A tyrosine on one of the target's helices is the landmark of this site, with a ring to pack against and a hydroxyl for hydrogen bonding. The target is a Pseudomonadaceae nuclease, and the binder is a nanobody. Nothing here is measured at the bench: the structures are computed, and so is the effect of every mutation.

Target sequence: MPGLLRKKAPLLGAFFIAWLFSPALQAFCPPPPAGLPQVRVERVVDGDTLRLQDGRSVRLIGINAPELARRGQPAQPHAQAARQYLAQLVAASGERLYLQAGRQARDRYGRSLAHLYDRQGGSLEAQLLAAGMGWQVVVAPNTAQAACLQRAERQARAQRLGVWRQPQWLQPAQLQRGGFALIAGRVQRVERNRGGLWLEMDELVVRIARPQAAEFAAIDWPALQGQRVEVRGWVVERRSVAAGRARWQLSLEHPLLLQPVR

Starting nanobody: ELQLVESGGGLVQAGGSLTVSCAASGRTYTFLHMGWSRQAPGKERELVAGIDFPGKTGYADTVKGRFTISRDNAKNTLYLQMNSLKPEDTAMYYCAALALDQDGNLDDYWGQGTQVTVSG

Folding the sequences together gives this model.
């Protein structure tokens, strides 16, 4: 029997997940709206992307999974685990999920941006984040579940699961390349201009393009000056940098992704 | 490799109680889900009880109210307290886990089993 069980490894994990995790037991996020379309999964591509039988690629909203190996780059730690865990969630739901399109329904690569729910009404993104299978991200305008997904991630972080076992926080001075990063540092200056609101953090500047938007309205931006913060997102190298100006930029699209450090 | 070792099985009279244990050797492993399954002679293996990483538990209808799963994280040990035992509970009991290794690979693990026999 043991040899046959390993022949269907996702099946065994799927039994644990389906059997233990009713919507009431794992409900970080509200239950889905009634009447969502059911979709059938062809395969799991990586920890945050699925292919549907109708040919669509779906990118899960609110999570960034560790990257699998690509073009001479090795896989990030936990990338295969994230893919496998998502595959088990899909299998636990009989390869059938319920799809809620984002406010922006497609990305620039033509992928469908959506929240996916299993047959018990559980958010796949929340379940992945709670198991430590990726990092929460928030990209406007698809912000509706930011708070509940943050709760799910905080559980994984508190229990040091997956990507939170040895998290790679960088100081701004340690940035050496673009891409997704977790960054901790001190806000030295807060500036406002036509390009938005800017938090200067040594080699990094954090930009808020729309500081007057409702989700940012309660932020006391001057009070952040001098404070240590945690922020995450995709870091890009700035094209034109005057001497003494920050080399790196990160766009902050939701206040939950910037947290004061005690 | 992760090793799961069950102990505590034995012969018990109907109506009695028994605790089985599962010791996990795996300082470098993260246990996402753990549980117990059982297999009686001539029957298919069935899940009995499970516990997830937050500590939520689940039970098969045939054992609900009689069995209690628990985990001692300090001892890296999983327990199944079995009360009000019936002859139908006679089976080989297996510990199982879904775990991450130190390299971040996710896999299923099983113990060798411990026999529980309920007479009377």

Numbering runs sequentially along each chain, without an antibody scheme. At the start, that tyrosine, target Tyr85, meets binder Leu32, Leu98 and Leu106 and hydrogen bonds to binder His33. The nanobody's framework lies against the target's hydrophobic N-terminal region, while its CDR2 reaches a patch formed by target Ala130, Ala131 and Leu161. Each step mutates the binder, starting from the running best, and is compared with that design.

Step 1 combines Phe53 to Ile in CDR2 with Leu98 to Tyr in CDR3, and predicted binding is greatly reduced. Phe53 had covered target Ala130, Ala131 and Leu161, and Leu98 had rested on target Tyr85 and Gln88. The variant cannot be placed reliably, so either the lost ring or the added one could be responsible.

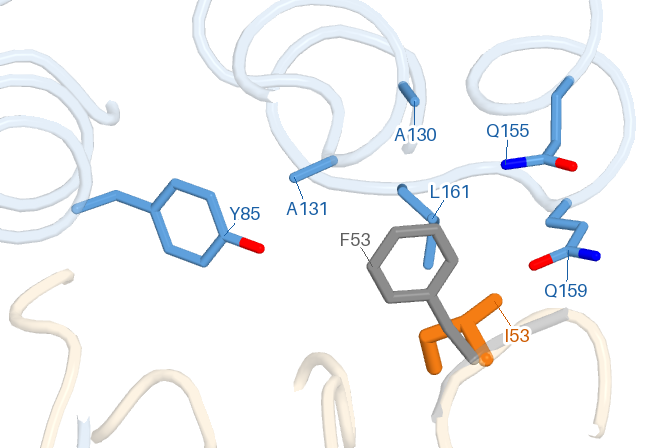
Phe53 to Ile, overlaid on the earlier pose, with the old side chain gray, the new one orange, and target residues including Ala130, Ala131 and Leu161 blue. Throughout, dashed lines are the polar contacts of just the one model drawn; the discussion ignores those that don't recur across predictions.

Step 2, Asp52 to Glu in CDR2 with Asp107 to Glu in CDR3, is expected to reduce affinity sharply. Asp52 only grazes target Leu20, Phe21 and Gln26, as Asp107 does target Arg6. Both charges are preserved, which suggests length matters at one position or both, but the variant has no dependable pose to check.

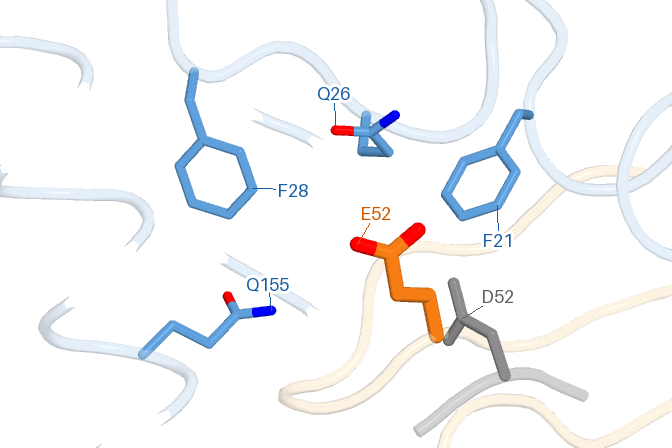
Asp52 to Glu beside target Phe21, Gln26, Phe28 and Gln155.

In step 3, His33 to Ile in CDR1 makes the modelled interface deteriorate badly. The histidine packs against target Phe16, Ile17 and Phe21 while hydrogen bonding to Tyr85. Isoleucine is hydrophobic but has no polar side-chain atom for that bond, which may be why no convincing complex emerges.

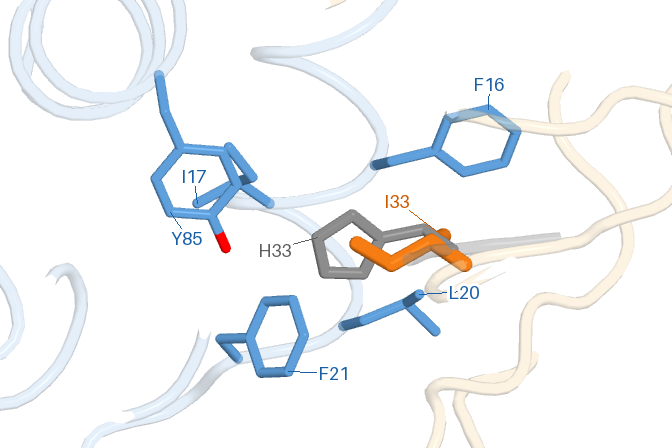
His33 to Ile, overlaid on the earlier pose, among target Phe16, Ile17, Phe21 and Tyr85.

Step 4, Leu98 to Ile, is predicted to weaken binding. Moving the branch closer to the backbone plausibly spoils the leucine's fit against target Tyr85 and Gln88, even at equal size, although the new contacts are too uncertain to read.

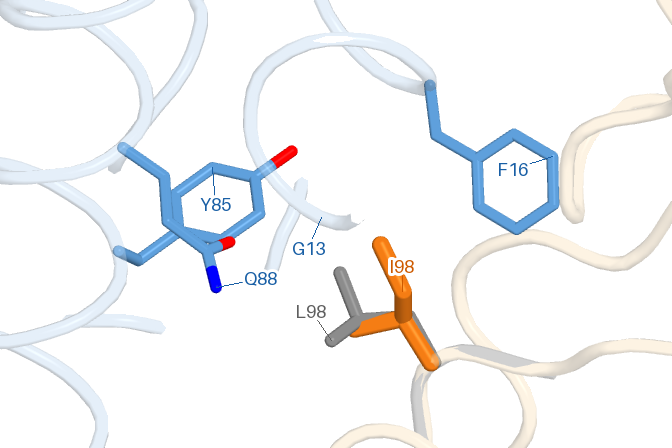
Leu98 to Ile with target Gly13, Phe16, Tyr85 and Gln88.

Step 5 makes two CDR3 mutations, Gly104 to Ser and Asp108 to Lys, and predicted binding is reduced. Gly104 skims target His78 and Ala81, and Asp108 lies against target Leu12. Without a trustworthy pose, the added side chain and the charge reversal cannot be told apart. The starting design remains the running best.

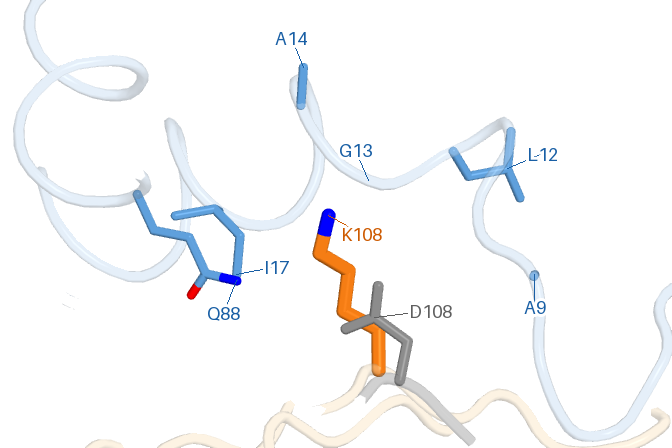
Asp108 to Lys near target Ala9, Leu12 and Gly13.

With step 6, Gly35 to Met in CDR1 plus Pro54 to Val in CDR2, the modelled interface improves. Gly35 hardly reached target Phe16, whereas methionine packs against both Leu12 and Phe16. Pro54 only brushed target Gln26 and Gln155, and valine settles onto Gln155. Binder Thr30 also gains target Leu161, while binder Ala96 and Leu98 lose target Phe16 and Gln88, respectively. Filling space with nonpolar side chains is the likely benefit, though neither mutation can be credited alone. Both are carried forward.

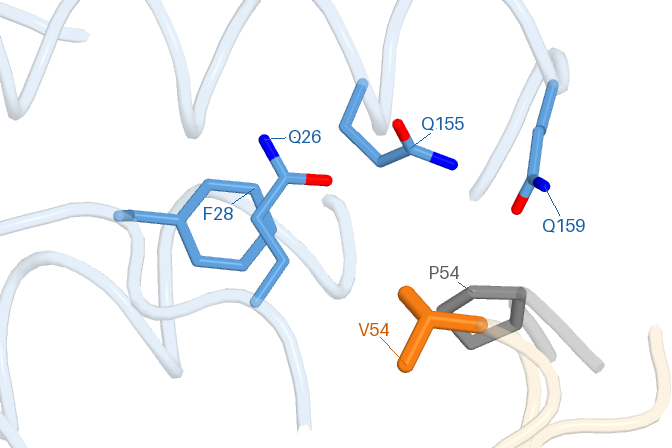
Pro54 to Val with target Gln26, Phe28, Gln155 and Gln159.

Step 7, Gly104 to Arg, is predicted to weaken binding severely. The glycine sits at the fringe of the site, by target His78 and Ala81, and the variant finds no clear placement. Together with the earlier serine variant, this hints that CDR3 needs glycine's small size or backbone freedom here.

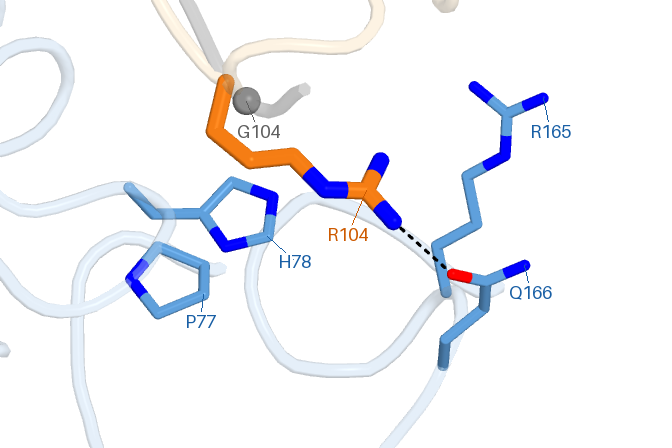
Gly104 to Arg near target Pro77, His78, Arg165 and Gln166.

Phe53 to Asn, in step 8, is expected to reduce affinity. The ring packs against target Ala130, Ala131 and Leu161, and the residue makes a backbone hydrogen bond to target Gln159. Asparagine keeps only glancing contact with them, presumably being too small and polar to cover a nonpolar patch.

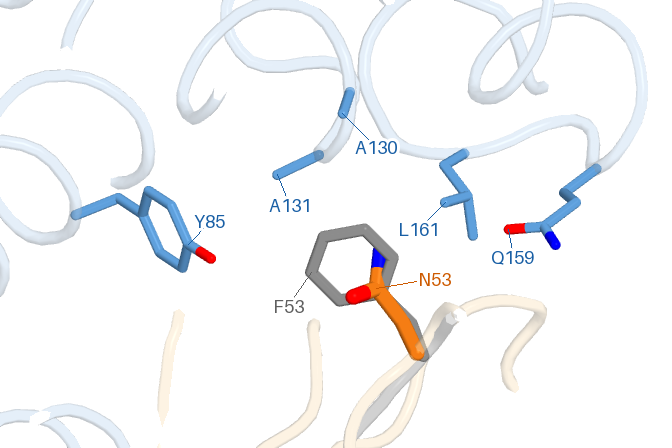
Phe53 to Asn facing target Ala130, Ala131, Gln159 and Leu161.

Step 9 is Lys56 to Ser in CDR2, and predicted binding is greatly improved. Lysine lay against target Leu25, while serine sits against target Ser22 and hydrogen bonds to it. Binder Asp52 now also bonds to that target serine and packs against target Leu20. Binder Phe53 picks up target Leu25, although binder Thr30 loses target Leu161. The shorter side chain seems to let the whole loop seat more closely. This design becomes the running best.

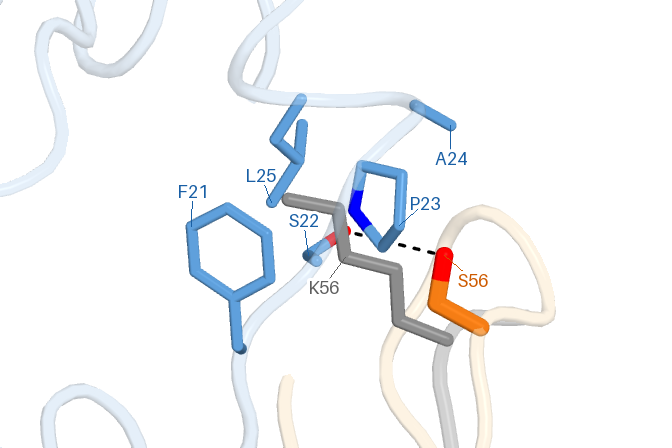
Lys56 to Ser alongside target Ser22, Pro23, Ala24 and Leu25.

Step 10 pairs Leu32 to Asp in CDR1 with Asp107 to Ser, and the modelled interface deteriorates sharply. In the running best, Leu32 leans on target Tyr85 and Asp107 forms a salt bridge with target Lys8. Putting a charge against the ring and removing an ion pair could each be costly, but the variant gives no reliable structure.

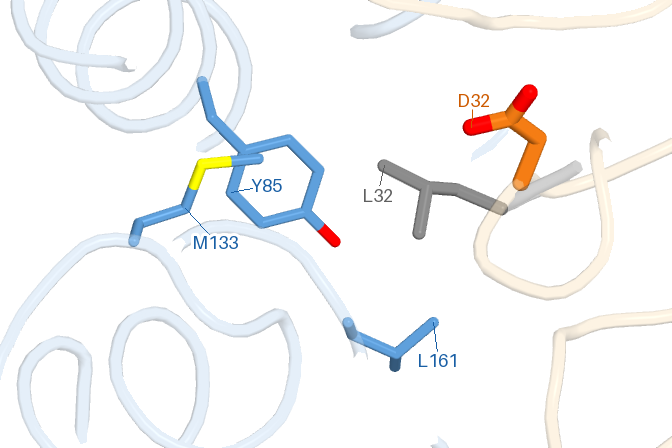
Leu32 to Asp, overlaid on the earlier pose, with target Tyr85, Met133 and Leu161.

For step 11, His33 to Phe, predicted binding is much reduced. Histidine's contact with target Phe16 and its bond to Tyr85 give way to packing against target Leu12, and the nanobody shifts. Binder Leu98 leaves target Tyr85 and Gln88, binder Leu98 and Leu106 meet target Leu11, and binder Asp52 loses target Leu20. Since neither isoleucine nor phenylalanine can stand in, the hydrogen bond probably helps hold the binder in register.

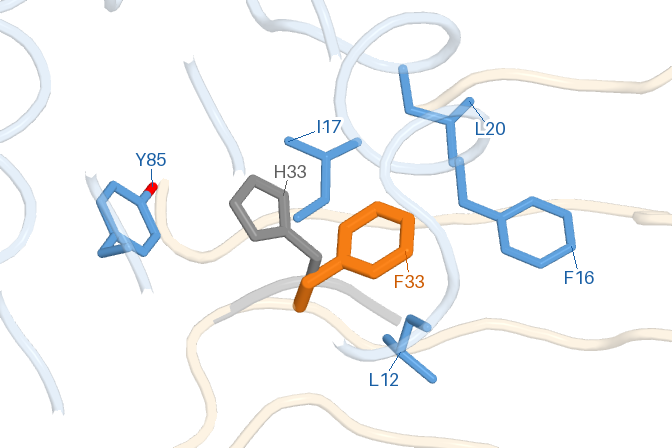
His33 to Phe with target Leu12, Phe16 and Tyr85.

Step 12, Val54 to Trp, is expected to reduce affinity substantially. Valine fits against target Ala24, Leu25 and Gln155. In a shifted pose, tryptophan instead takes target Ala130, Ala131 and Leu161, the patch binder Phe53 uses. Phe53 gains packing against target Gln159 but loses Leu25, and binder Asp52 loses target Leu20 and Ser22. The large indole apparently makes its contacts at its neighbours' expense.

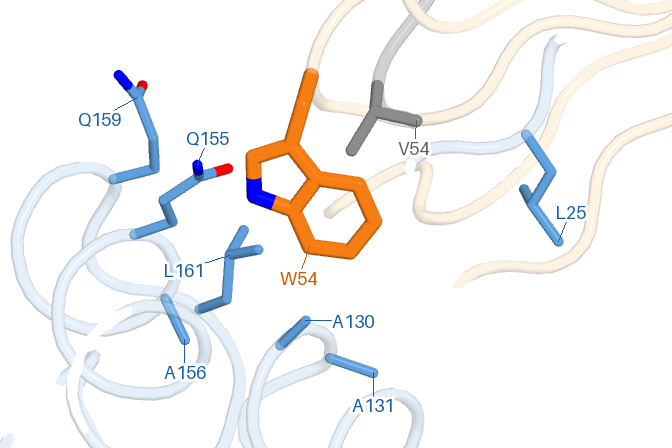
Val54 to Trp among target Leu25, Ala130, Ala131, Gln155 and Leu161.

In step 13, Asp52 to Val together with Ala97 to Trp in CDR3 is predicted to weaken binding greatly. Valine cannot reproduce the aspartate's hydrogen bond to target Ser22, and tryptophan adds considerable bulk where alanine just reached target Phe16. Either could account for the lack of a credible pose.

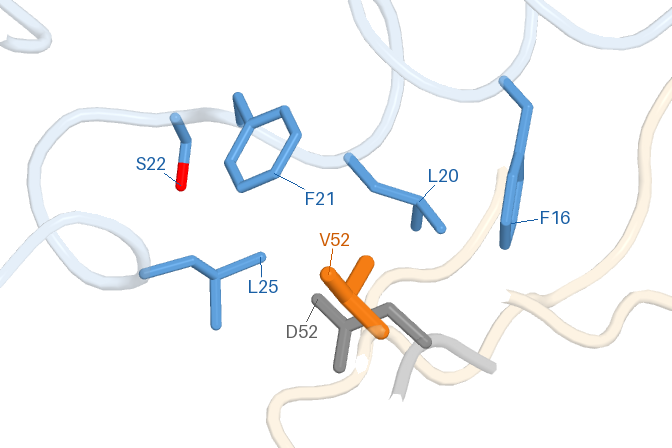
Asp52 to Val near target Leu20, Phe21, Ser22 and Leu25.

Step 14 repeats Phe53 to Asn, now with binder Ser56 present, and the modelled interface deteriorates heavily. Asparagine hydrogen bonds to the backbone of target Ala130 and retains target Gln159 and Leu161, but gives up the ring's packing against Leu25, Ala130 and Ala131. Binder Thr30 regains target Leu161. However, binder Val54 loses target Leu25, binder Ser56 its bond to target Ser22, and binder Leu98 target Gln88. A new hydrogen bond seems a poor exchange for a ring that supports the surrounding contacts.

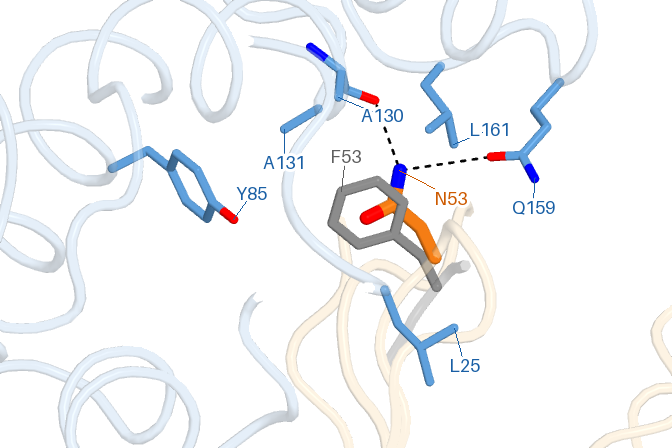
Phe53 to Asn with target Leu25, Ala130, Ala131, Gln159 and Leu161.

Step 15, Gly58 to Ala in CDR2 and Gln102 to Asp in CDR3, leaves predicted binding essentially unchanged. Both positions had been marginal. Alanine now packs against target Trp19 and Leu20, and aspartate forms a salt bridge with target Arg165. Binder Met35 gains target Leu12, while binder Leu98 loses target Phe16. The contacts do not explain why these additions bring no net benefit, and neither mutation is kept.

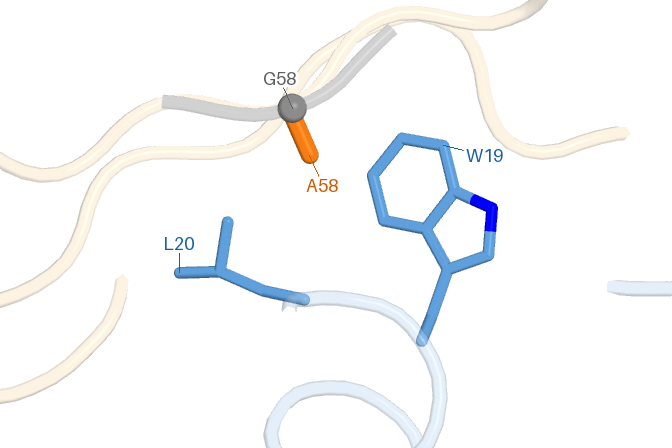
Gly58 to Ala next to target Trp19 and Leu20.

Asp52 to Gly, in step 16, is expected to reduce affinity steeply. It removes the side chain that packs against target Leu20 and bonds to Ser22, may also loosen the loop, and leaves the pose unresolved. Unlike the glutamate and valine variants, this one isolates the position, and all three are consistent with a need for a short polar side chain.

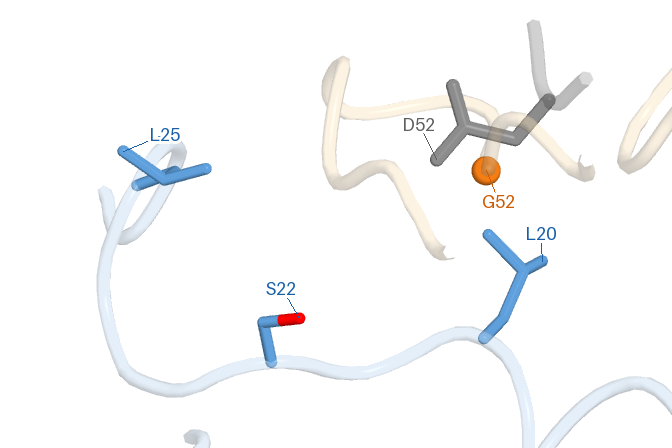
Asp52 to Gly with target Leu20, Ser22 and Leu25.

Step 17 brings Ser56 to Phe and, in CDR3, Leu106 to Tyr, and predicted binding falls a long way. Phenylalanine lacks the hydroxyl that bonds to target Ser22, and tyrosine may crowd the leucine's seat on target Ala81, Gln84 and Tyr85. No well-defined complex is available to show which matters more.

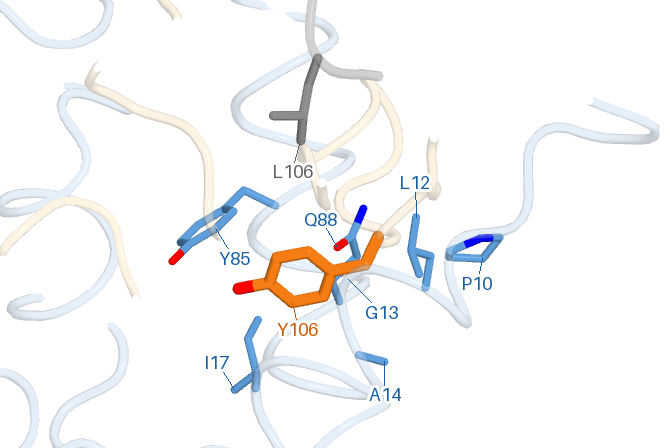
Leu106 to Tyr, overlaid on the earlier pose, near target Leu12, Gly13, Tyr85 and Gln88.

The overall best is the design from step 9, carrying Gly35 to Met, Pro54 to Val and Lys56 to Ser. It is predicted to bind far better than the start, with moderate confidence in the modelled interface.

Its sequence: ELQLVESGGGLVQAGGSLTVSCAASGRTYTFLHMMWSRQAPGKERELVAGIDFVGSTGYADTVKGRFTISRDNAKNTLYLQMNSLKPEDTAMYYCAALALDQDGNLDDYWGQGTQVTVSG

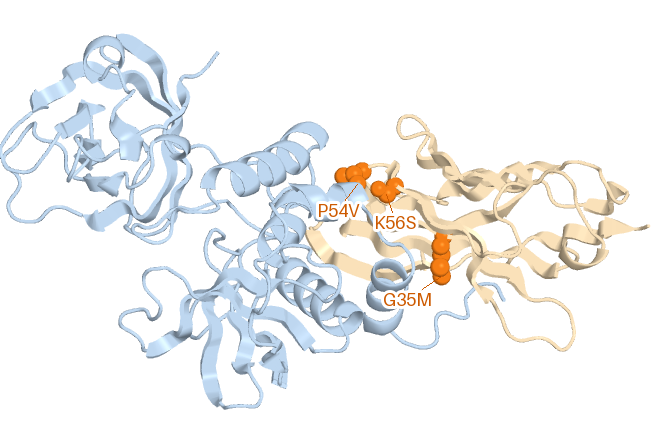
The whole final complex, with the target pale blue, the binder pale orange and the side chains that differ from the start as orange spheres.

Against this target, the predictions favor surrounding its Tyr85 with leucines at binder positions 32, 98 and 106, plus a hydrogen-bonding histidine at 33. The target's N-terminal region suits nonpolar partners, with binder Met35 on its Phe16, Leu47 on its Trp19 and Trp110 on its Leu5 and Leu12, while binder Asp107 pairs with its Lys8. In CDR2, they favor an aromatic Phe53 over target Ala130, Ala131 and Leu161, a compact nonpolar residue such as valine at 54, and short polar side chains at 52 and 56 that share target Ser22.

They argue against purely hydrophobic replacements for binder His33, a small polar residue at 53, stripping the side chain from 52, and large side chains such as tryptophan at 54, lysine at 56 or arginine at 104. Even a swap as mild as Leu98 to Ile is disfavored, so match shape as well as chemistry, and weigh each new contact against what its neighbours lose.